Scientist: The target is Barstar (barnase inhibitor) domain-containing protein: MTNHVIINGNHIHDISSFYEEINRVFMAEEDWKIGCSLDAFNDLLYGGFGILNKTEQPVLIWTAIEKSKEALGYDATKAYYQQKIDAGPVFNTSFFEHKLTELMEGKGQTYFDIVIEIIAGHPEISLELQP

The starting antibody Fv is: VH: QVQLQQSGPRLVRPSQTLSLTCAISGDSSSTYPVLYSWIRQSPSRGLEWLGRTDLPLSGNNDYAVSVKSRITVNPDTSRNQFTLQLNSVTPEDTALYYCARRNDDTPSPTFYYWGQGTLVTVSS VL: QSALTQPASVSGSPGQSITISCTGTSSDVGGYNYVTWYQQHPDKAPKVLLYYYDYRGSGVSSRFSGSKSGNTASLTISGLQAEDQADYHCSSHDSSGNVVFGGGTKLTVL

Co-folded model of the target and the binder:
Amino acid sequence: MTNHVIINGNHIHDISSFYEEINRVFMAEEDWKIGCSLDAFNDLLYGGFGILNKTEQPVLIWTAIEKSKEALGYDATKAYYQQKIDAGPVFNTSFFEHKLTELMEGKGQTYFDIVIEIIAGHPEISLELQP
Amino acid sequence: QVQLQQSGPRLVRPSQTLSLTCAISGDSSSTYPVLYSWIRQSPSRGLEWLGRTDLPLSGNNDYAVSVKSRITVNPDTSRNQFTLQLNSVTPEDTALYYCARRNDDTPSPTFYYWGQGTLVTVSS
Amino acid sequence: QSALTQPASVSGSPGQSITISCTGTSSDVGGYNYVTWYQQHPDKAPKVLLYYYDYRGSGVSSRFSGSKSGNTASLTISGLQAEDQADYHCSSHDSSGNVVFGGGTKLTVL
Repeated sequence: MTNHVIINGNHIHDISSFYEEINRVFMAEEDWKIGCSLDAFNDLLYGGFGILNKTEQPVLIWTAIEKSKEALGYDATKAYYQQKIDAGPVFNTSFFEHKLTELMEGKGQTYFDIVIEIIAGHPEISLELQP
Repeated sequence: QVQLQQSGPRLVRPSQTLSLTCAISGDSSSTYPVLYSWIRQSPSRGLEWLGRTDLPLSGNNDYAVSVKSRITVNPDTSRNQFTLQLNSVTPEDTALYYCARRNDDTPSPTFYYWGQGTLVTVSS
Repeated sequence: QSALTQPASVSGSPGQSITISCTGTSSDVGGYNYVTWYQQHPDKAPKVLLYYYDYRGSGVSSRFSGSKSGNTASLTISGLQAEDQADYHCSSHDSSGNVVFGGGTKLTVL
């Protein structure tokens, strides 16, 4: 019970609110917040800070999962890649163009799929998805 | 955790080629965009970005104008590493050389992971 | 490459606030929000403090804040502490995507 970390999927309606929920859940006892990036999310899951620093064998419980799948789904992912492409040469636009093409052809990952894959890369963490 | 480990000679003679290697461990997912760069630091010029490559994806190399005629950055996907080659060095190329990892999934490109640095002296 | 101008040094006493400027042009700092600040202690690689001019990096205290006006970005450190003594570097990107760094600022905590 004390090793359960609950991500409330009802709080997640876009990429921005996903990071707000992650910060609310994992960083409540810290005087700082992680940045809104997949790299920062991955670093969080190593457990060097936040609630995971105090949790042995954590079980992440992600509730209202279908809402999160939609909130971080095709439309959110397409907009994310397009935003990077539109920002121009400061970013690696050829990478984002490739990812956008894969997504539109039905072959790519949504932002939700990427988040799940990142969590799966941390085998010490158990993930439970709930309606 | 991603780690960058540098290797290479610390003394290079003028007119020769400076060659450094950066080995990447702790695996970076190909899920999101990362780029690898060489950056050097000297008292006279501070930090200076030199160039980048897109490892392990198809190379999208770009180089600083100041060194473009002399520089090559080469990925080696089989060893999960990349190299710097800087030709025709002069004493002005004496600097602390870093490799660094950039992530483009953030609101702005930012170098979060750096190698340990290699001080290269160019001297006869 | 265009250089970004930073003061060579600044100093402050513990508990004070200090500000470090990073001045570029309308083609870099003035034209884009892609300003990053790094902290560098002796014999260490730079560490991200701020990106997108005012977003804090992982593990960075709210004592560090950023702002931007015209062609100048600013890093403000409030509640100055001894461990804040370090070199501070700003960076930006020009319209062709090349990274440019400032000359660096040495902060001394007195």

Colleague: Every structure and outcome here is predicted, and none comes from measurement.

Scientist: Numbering each chain sequentially, the first mutant swaps heavy-chain P to F at position 33, in CDR-H1. The proline rests against target F95 and F96. What happens?

Colleague: Computed binding is essentially unchanged, so the starting design remains the current lead. Phenylalanine also reaches target L38, Y81 and K99, but neighboring heavy-chain Y32 trades its packing for new hydrogen bonds. The gains and losses may cancel.

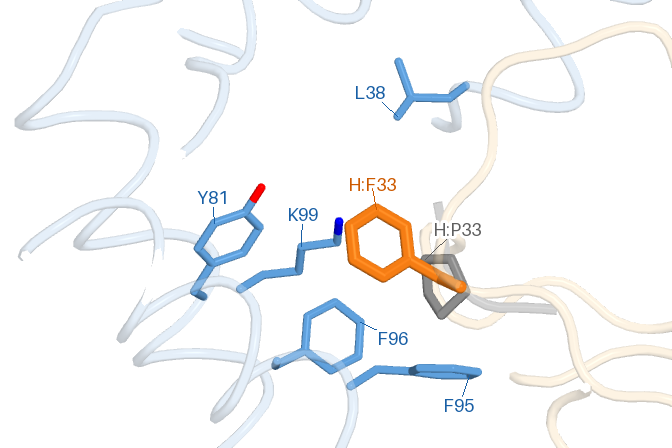
Heavy-chain P to F at position 33, with the old side chain gray, the new one orange, and target L38, Y81, F95, F96 and K99 blue. Each close-up shows one of several predicted models, with close polar atoms joined by dashes; the discussion ignores those that don't recur across predictions.

Scientist: Next are heavy-chain L to F at position 57 and Y to N at position 112. The CDR-H2 leucine touches target F95, while the CDR-H3 tyrosine has no lasting contact.

Colleague: Computed binding goes up, making this the current lead. Heavy-chain F57 lies against target S94, F95 and H98, while N112 only grazes target D39. The broader ring plausibly covers that helix better, though either swap could contribute.

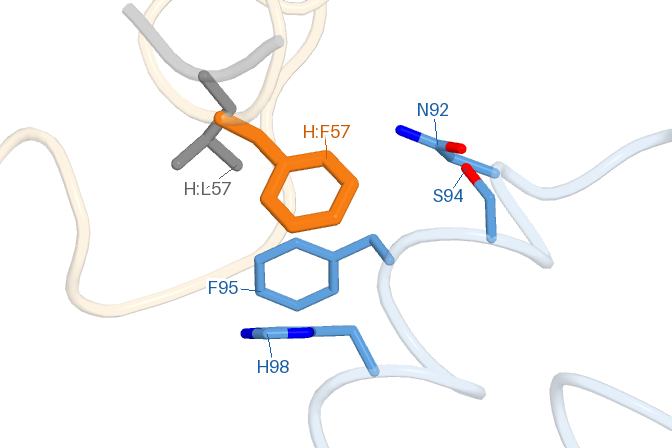
Heavy-chain L to F at position 57, with target N92, S94, F95 and H98.

Scientist: What about heavy-chain D to I at position 105 with T to Q at position 106, in CDR-H3? Both old residues touch target S37. The aspartate also hydrogen-bonds to the target's L38 backbone, and the threonine's backbone to target K84.

Colleague: That scores far below the current lead, with no reliable bound structure. Isoleucine cannot make the aspartate's side-chain hydrogen bond, which may be part of the cause.

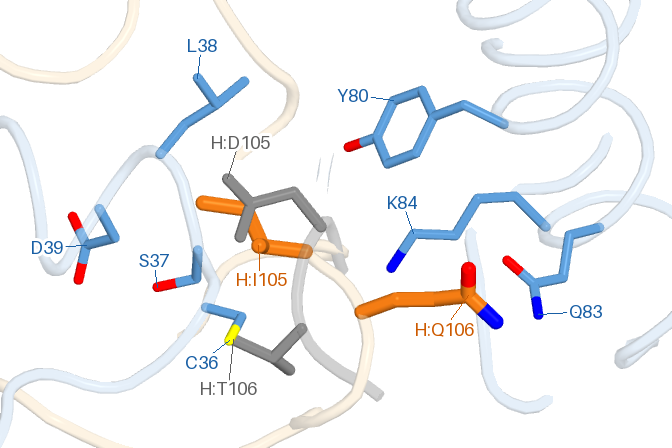
Heavy-chain D to I at position 105 and T to Q at position 106, with target S37, L38, D39 and K84.

Scientist: And heavy-chain P to F at position 109? This CDR-H3 proline sits against target V90 and F91.

Colleague: Computed binding goes down sharply, and the antibody cannot be placed with confidence. Although the patch is hydrophobic, the loop may need proline's compactness or its constrained backbone.

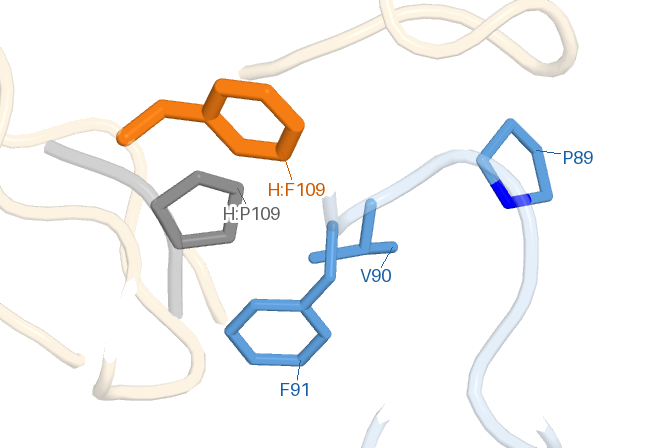
Heavy-chain P to F at position 109, with target P89, V90 and F91.

Scientist: Suppose the same heavy-chain proline, beside target V90 and F91, goes from P to Y at position 109.

Colleague: The mutant lands far below the current lead, its binding geometry uncertain. A hydroxyl on the ring presumably fixes neither the bulk nor the lost rigidity.

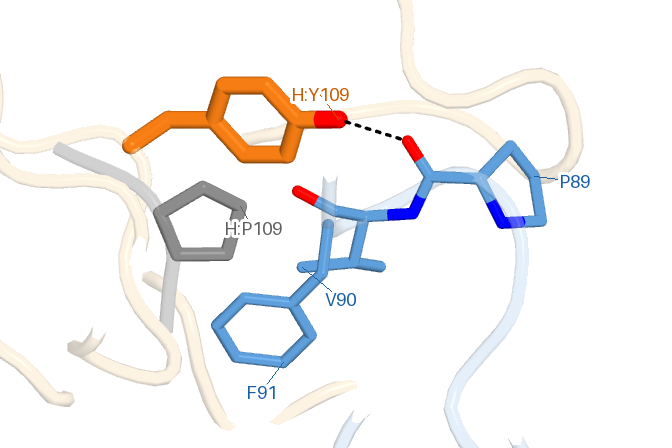
Heavy-chain P to Y at position 109, with target P89, V90 and F91.

Scientist: How about heavy-chain N to S at position 112, where asparagine just brushes target D39?

Colleague: It scores about level, so the current lead keeps asparagine. Serine makes no consistent contact, suggesting that the glancing touch is worth little.

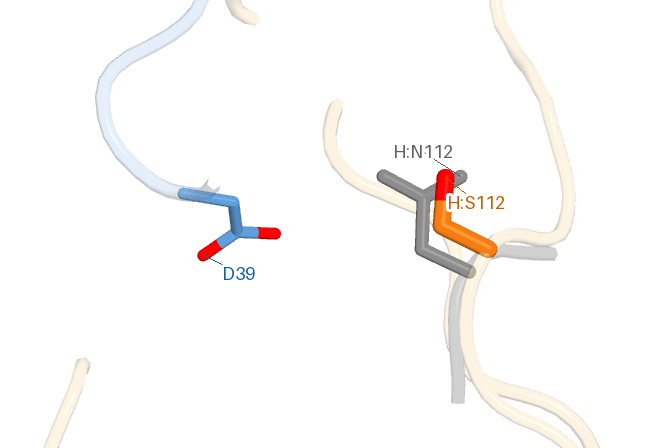
Heavy-chain N to S at position 112, with target D39.

Scientist: Then comes heavy-chain N to S at position 103, in CDR-H3. This asparagine presses against target D39 and hydrogen-bonds to it.

Colleague: This mutant scores above the current lead and replaces it. Serine keeps both interactions, and heavy-chain D105 gains a hydrogen bond to the target's D39 backbone. The shorter side chain probably lets the loop settle more snugly.

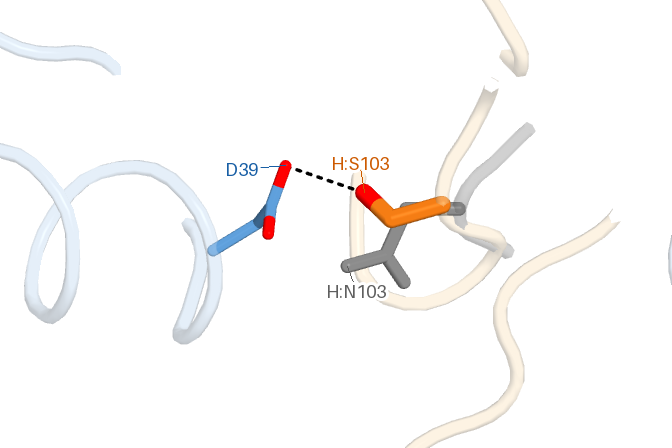
Heavy-chain N to S at position 103, with target D39.

Scientist: What of heavy-chain P to M at position 109 with N to H at position 112? The proline meets target V90 and F91, and the asparagine skims target D39.

Colleague: Computed binding goes down a long way. Methionine keeps target V90 but loses F91, and histidine finds no stable partner. The earlier aromatic swaps make the missing proline the likelier cause, though this pair cannot establish that.

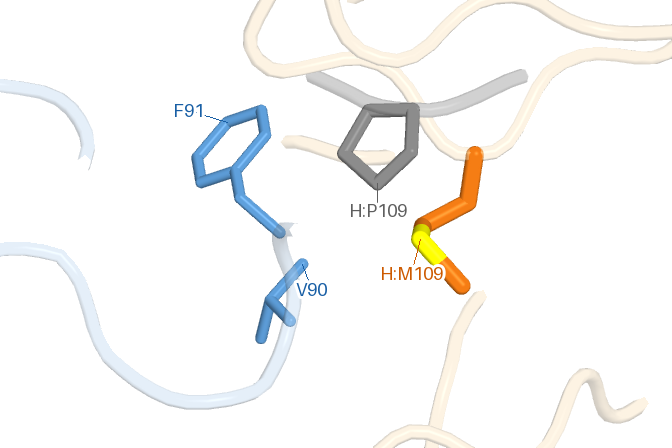
Heavy-chain P to M at position 109, with target V90 and F91.

Scientist: Now take heavy-chain S to K at position 103 and D to Y at position 104. The serine hydrogen-bonds to target D39. The aspartate lies against target F91 and F96, and hydrogen-bonds with K84 and the N92 backbone.

Colleague: Together they score far below the current lead, and no dependable complex emerges. Lysine might seem suited to an acidic partner, but both swaps add bulk where the loop probably has little room.

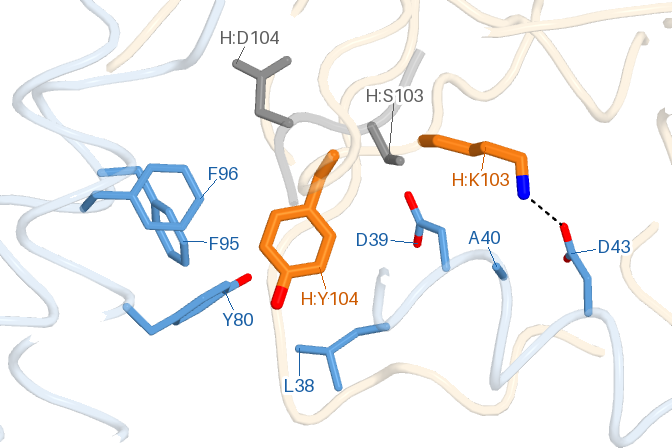
Heavy-chain S to K at position 103 and D to Y at position 104, with target D39, D43, Y80, F95 and F96.

Scientist: Another mutant pairs heavy-chain T to P at position 110 with light-chain H to V at position 93. The CDR-H3 threonine has no regular contact, and the CDR-L3 histidine touches target V90.

Colleague: Computed binding goes down. Valine still meets target V90 and proline remains unengaged, but light-chain Y34 loses target F91. Either swap might shift the loops around that patch.

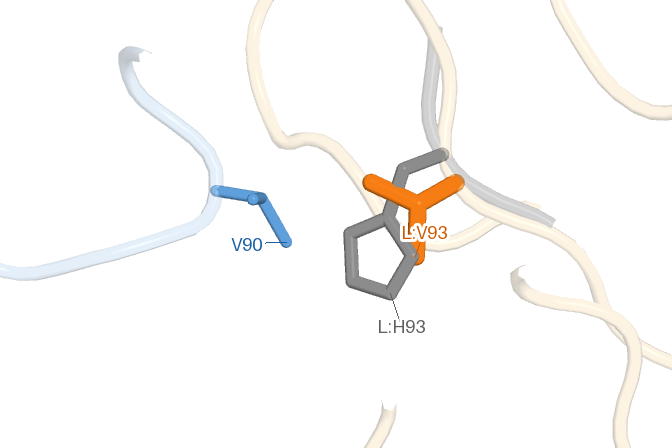
Light-chain H to V at position 93, with target V90.

Scientist: What follows from heavy-chain P to M at position 33 and D to Q at position 105? The proline contacts target F95 and F96. The aspartate sits against target S37 and L38, bonding to the L38 and D39 backbone.

Colleague: Computed binding goes down steeply. Methionine keeps both aromatic contacts and adds target N92. Glutamine loses the aspartate's contacts, bonding through its own backbone to target Y80 instead, and heavy-chain S103 stops packing against target D39. Those losses seem the likelier explanation.

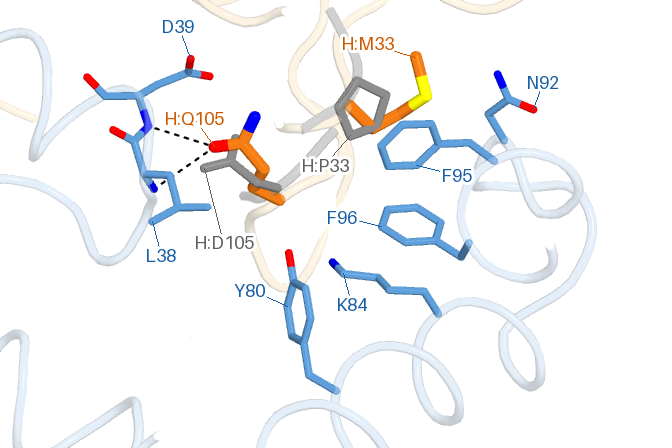
Heavy-chain P to M at position 33 and D to Q at position 105, with target L38, D39, Y80, N92, F95 and F96.

Scientist: Consider heavy-chain S to F at position 108 with light-chain G to F at position 97. The CDR-H3 serine grazes target F91, and the CDR-L3 glycine grazes target P89 and V90.

Colleague: The pair scores far below the current lead. Without a trustworthy structure, contacts cannot explain why, though two large rings may crowd the target's loop.

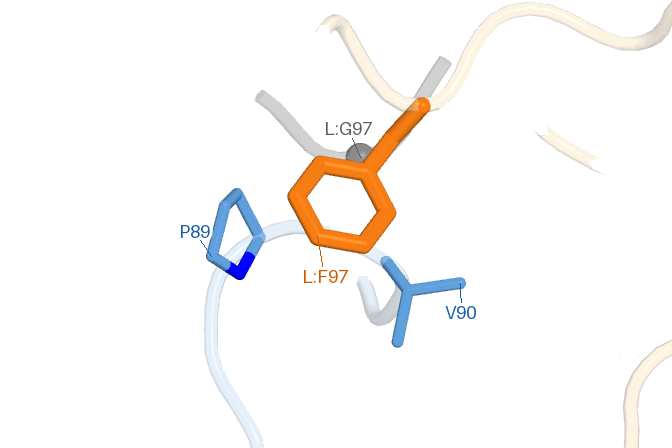
Light-chain G to F at position 97, with target P89 and V90.

Scientist: And heavy-chain D to N at position 105 alone? That aspartate rests on target S37 and L38 and bonds to the L38 and D39 backbone.

Colleague: Computed binding goes down heavily. Asparagine keeps both hydrogen bonds but loses target S37, and heavy-chain S103 loses its packing against target D39. Since the size hardly changes, charge probably matters. Target L38 and D39 begin a helix, where exposed backbone NH groups would favor a carboxylate.

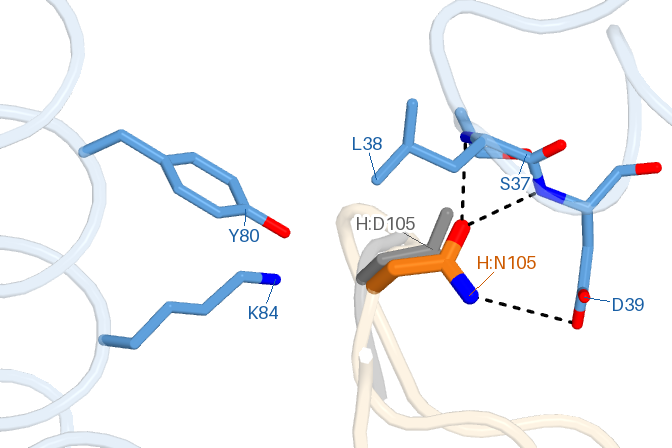
Heavy-chain D to N at position 105, with target S37, L38 and D39.

Scientist: Next are heavy-chain Y to R at position 32 and N to D at position 112. The CDR-H1 tyrosine lies against target L38 and D39, hydrogen-bonding to the latter, which the asparagine only brushes.

Colleague: This falls far below the current lead. Arginine keeps target L38 and forms a salt bridge with D39, but the new aspartate puts a like charge near that same residue. Heavy-chain S103 and T106 also lose packing. Repulsion, loss of the ring, or both could outweigh the bridge.

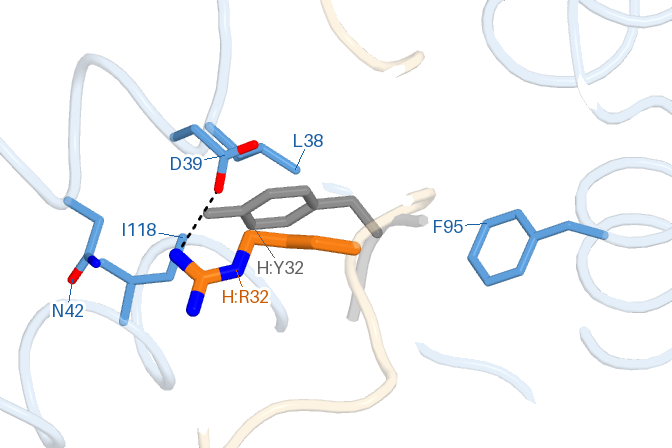
Heavy-chain Y to R at position 32, with target L38, D39 and N42.

Scientist: What about light-chain G to R at position 31 and Y to E at position 55, in CDR-L1 and CDR-L2? Neither old residue consistently touches the target.

Colleague: Computed binding goes up, and this becomes the current lead. Neither new residue has a steady contact either, but light-chain Y32 now meets target V90. The effect may be indirect, and the contacts do not reveal which swap matters.

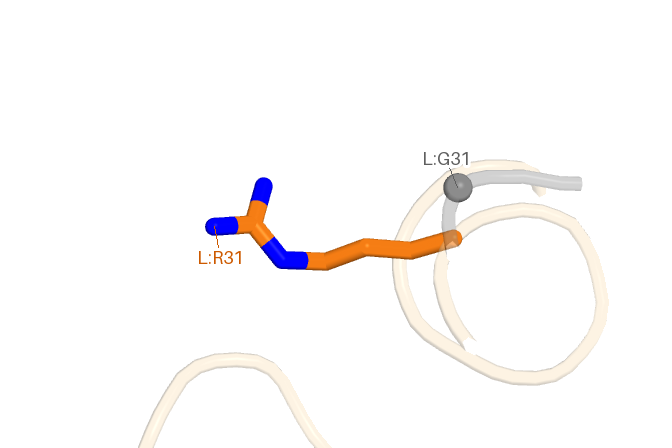
Light-chain G to R at position 31, with no target residue near enough to draw.

Scientist: And heavy-chain T to P at position 31 with D to L at position 54? The CDR-H1 threonine touches target I114, and the CDR-H2 aspartate hydrogen-bonds to target N92.

Colleague: It scores far below the current lead, and its placement is unreliable. Leucine cannot supply that hydrogen bond and proline may distort its loop, so either could be responsible.

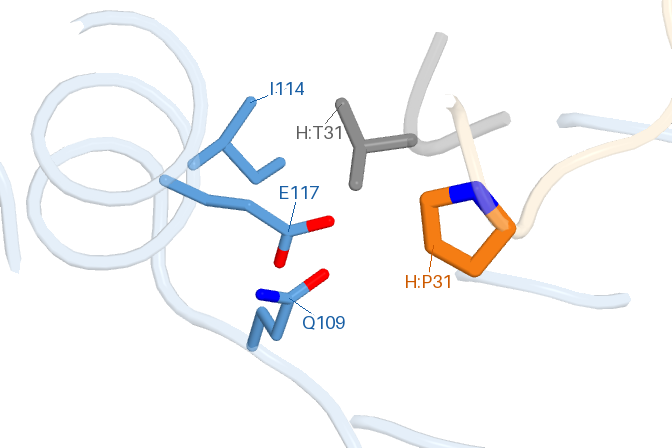
Heavy-chain T to P at position 31, laid onto the earlier design's pose, with target Q109, I114 and E117.

Scientist: Which design comes out best overall?

Colleague: The one carrying heavy-chain F57, S103 and N112 with light-chain R31 and E55. Its computed binding is far above the starting design's, and its interface is confidently predicted: VH: QVQLQQSGPRLVRPSQTLSLTCAISGDSSSTYPVLYSWIRQSPSRGLEWLGRTDLPFSGNNDYAVSVKSRITVNPDTSRNQFTLQLNSVTPEDTALYYCARRSDDTPSPTFNYWGQGTLVTVSS VL: QSALTQPASVSGSPGQSITISCTGTSSDVGRYNYVTWYQQHPDKAPKVLLYYYDERGSGVSSRFSGSKSGNTASLTISGLQAEDQADYHCSSHDSSGNVVFGGGTKLTVL

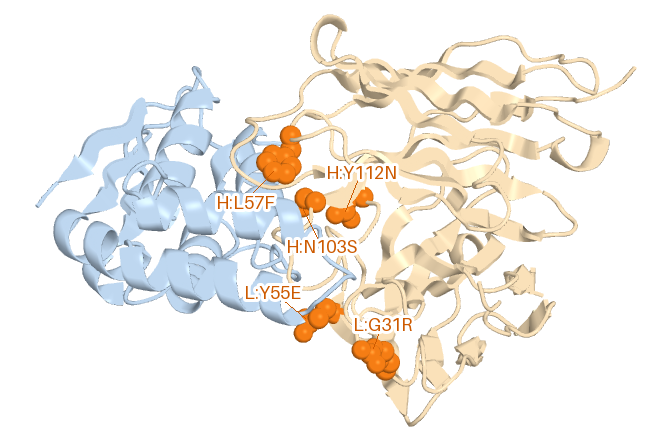
The whole final complex, with the target pale blue, the binder pale orange, and side chains that differ from the start as orange spheres.

Scientist: So what does this target want from a binder?

Colleague: Around target S37 to D39, the predictions favor a close polar fit: negatively charged aspartate at heavy-chain position 105 and small serine at 103, which still packs against target D39 in the final model, though without its hydrogen bond. Heavy-chain R101 gives that target residue a salt bridge, and heavy-chain Y32 gives it a hydrogen bond.

At target V90 and F91, they favor compact heavy-chain P109, supported by the rings of light-chain Y32, Y34 and H93, while heavy-chain D54 and D104 hydrogen-bond to target N92. Around target F95, the best design uses hydrophobic heavy-chain P33 and F57, although the latter's contribution is never isolated.

The predictions argue against neutralizing heavy-chain D105 or replacing P109 with something large. Less certainly, since those swaps come in pairs, they also disfavor bulk at heavy-chain positions 103, 104 and 108, and an added negative charge near the side chain of target D39.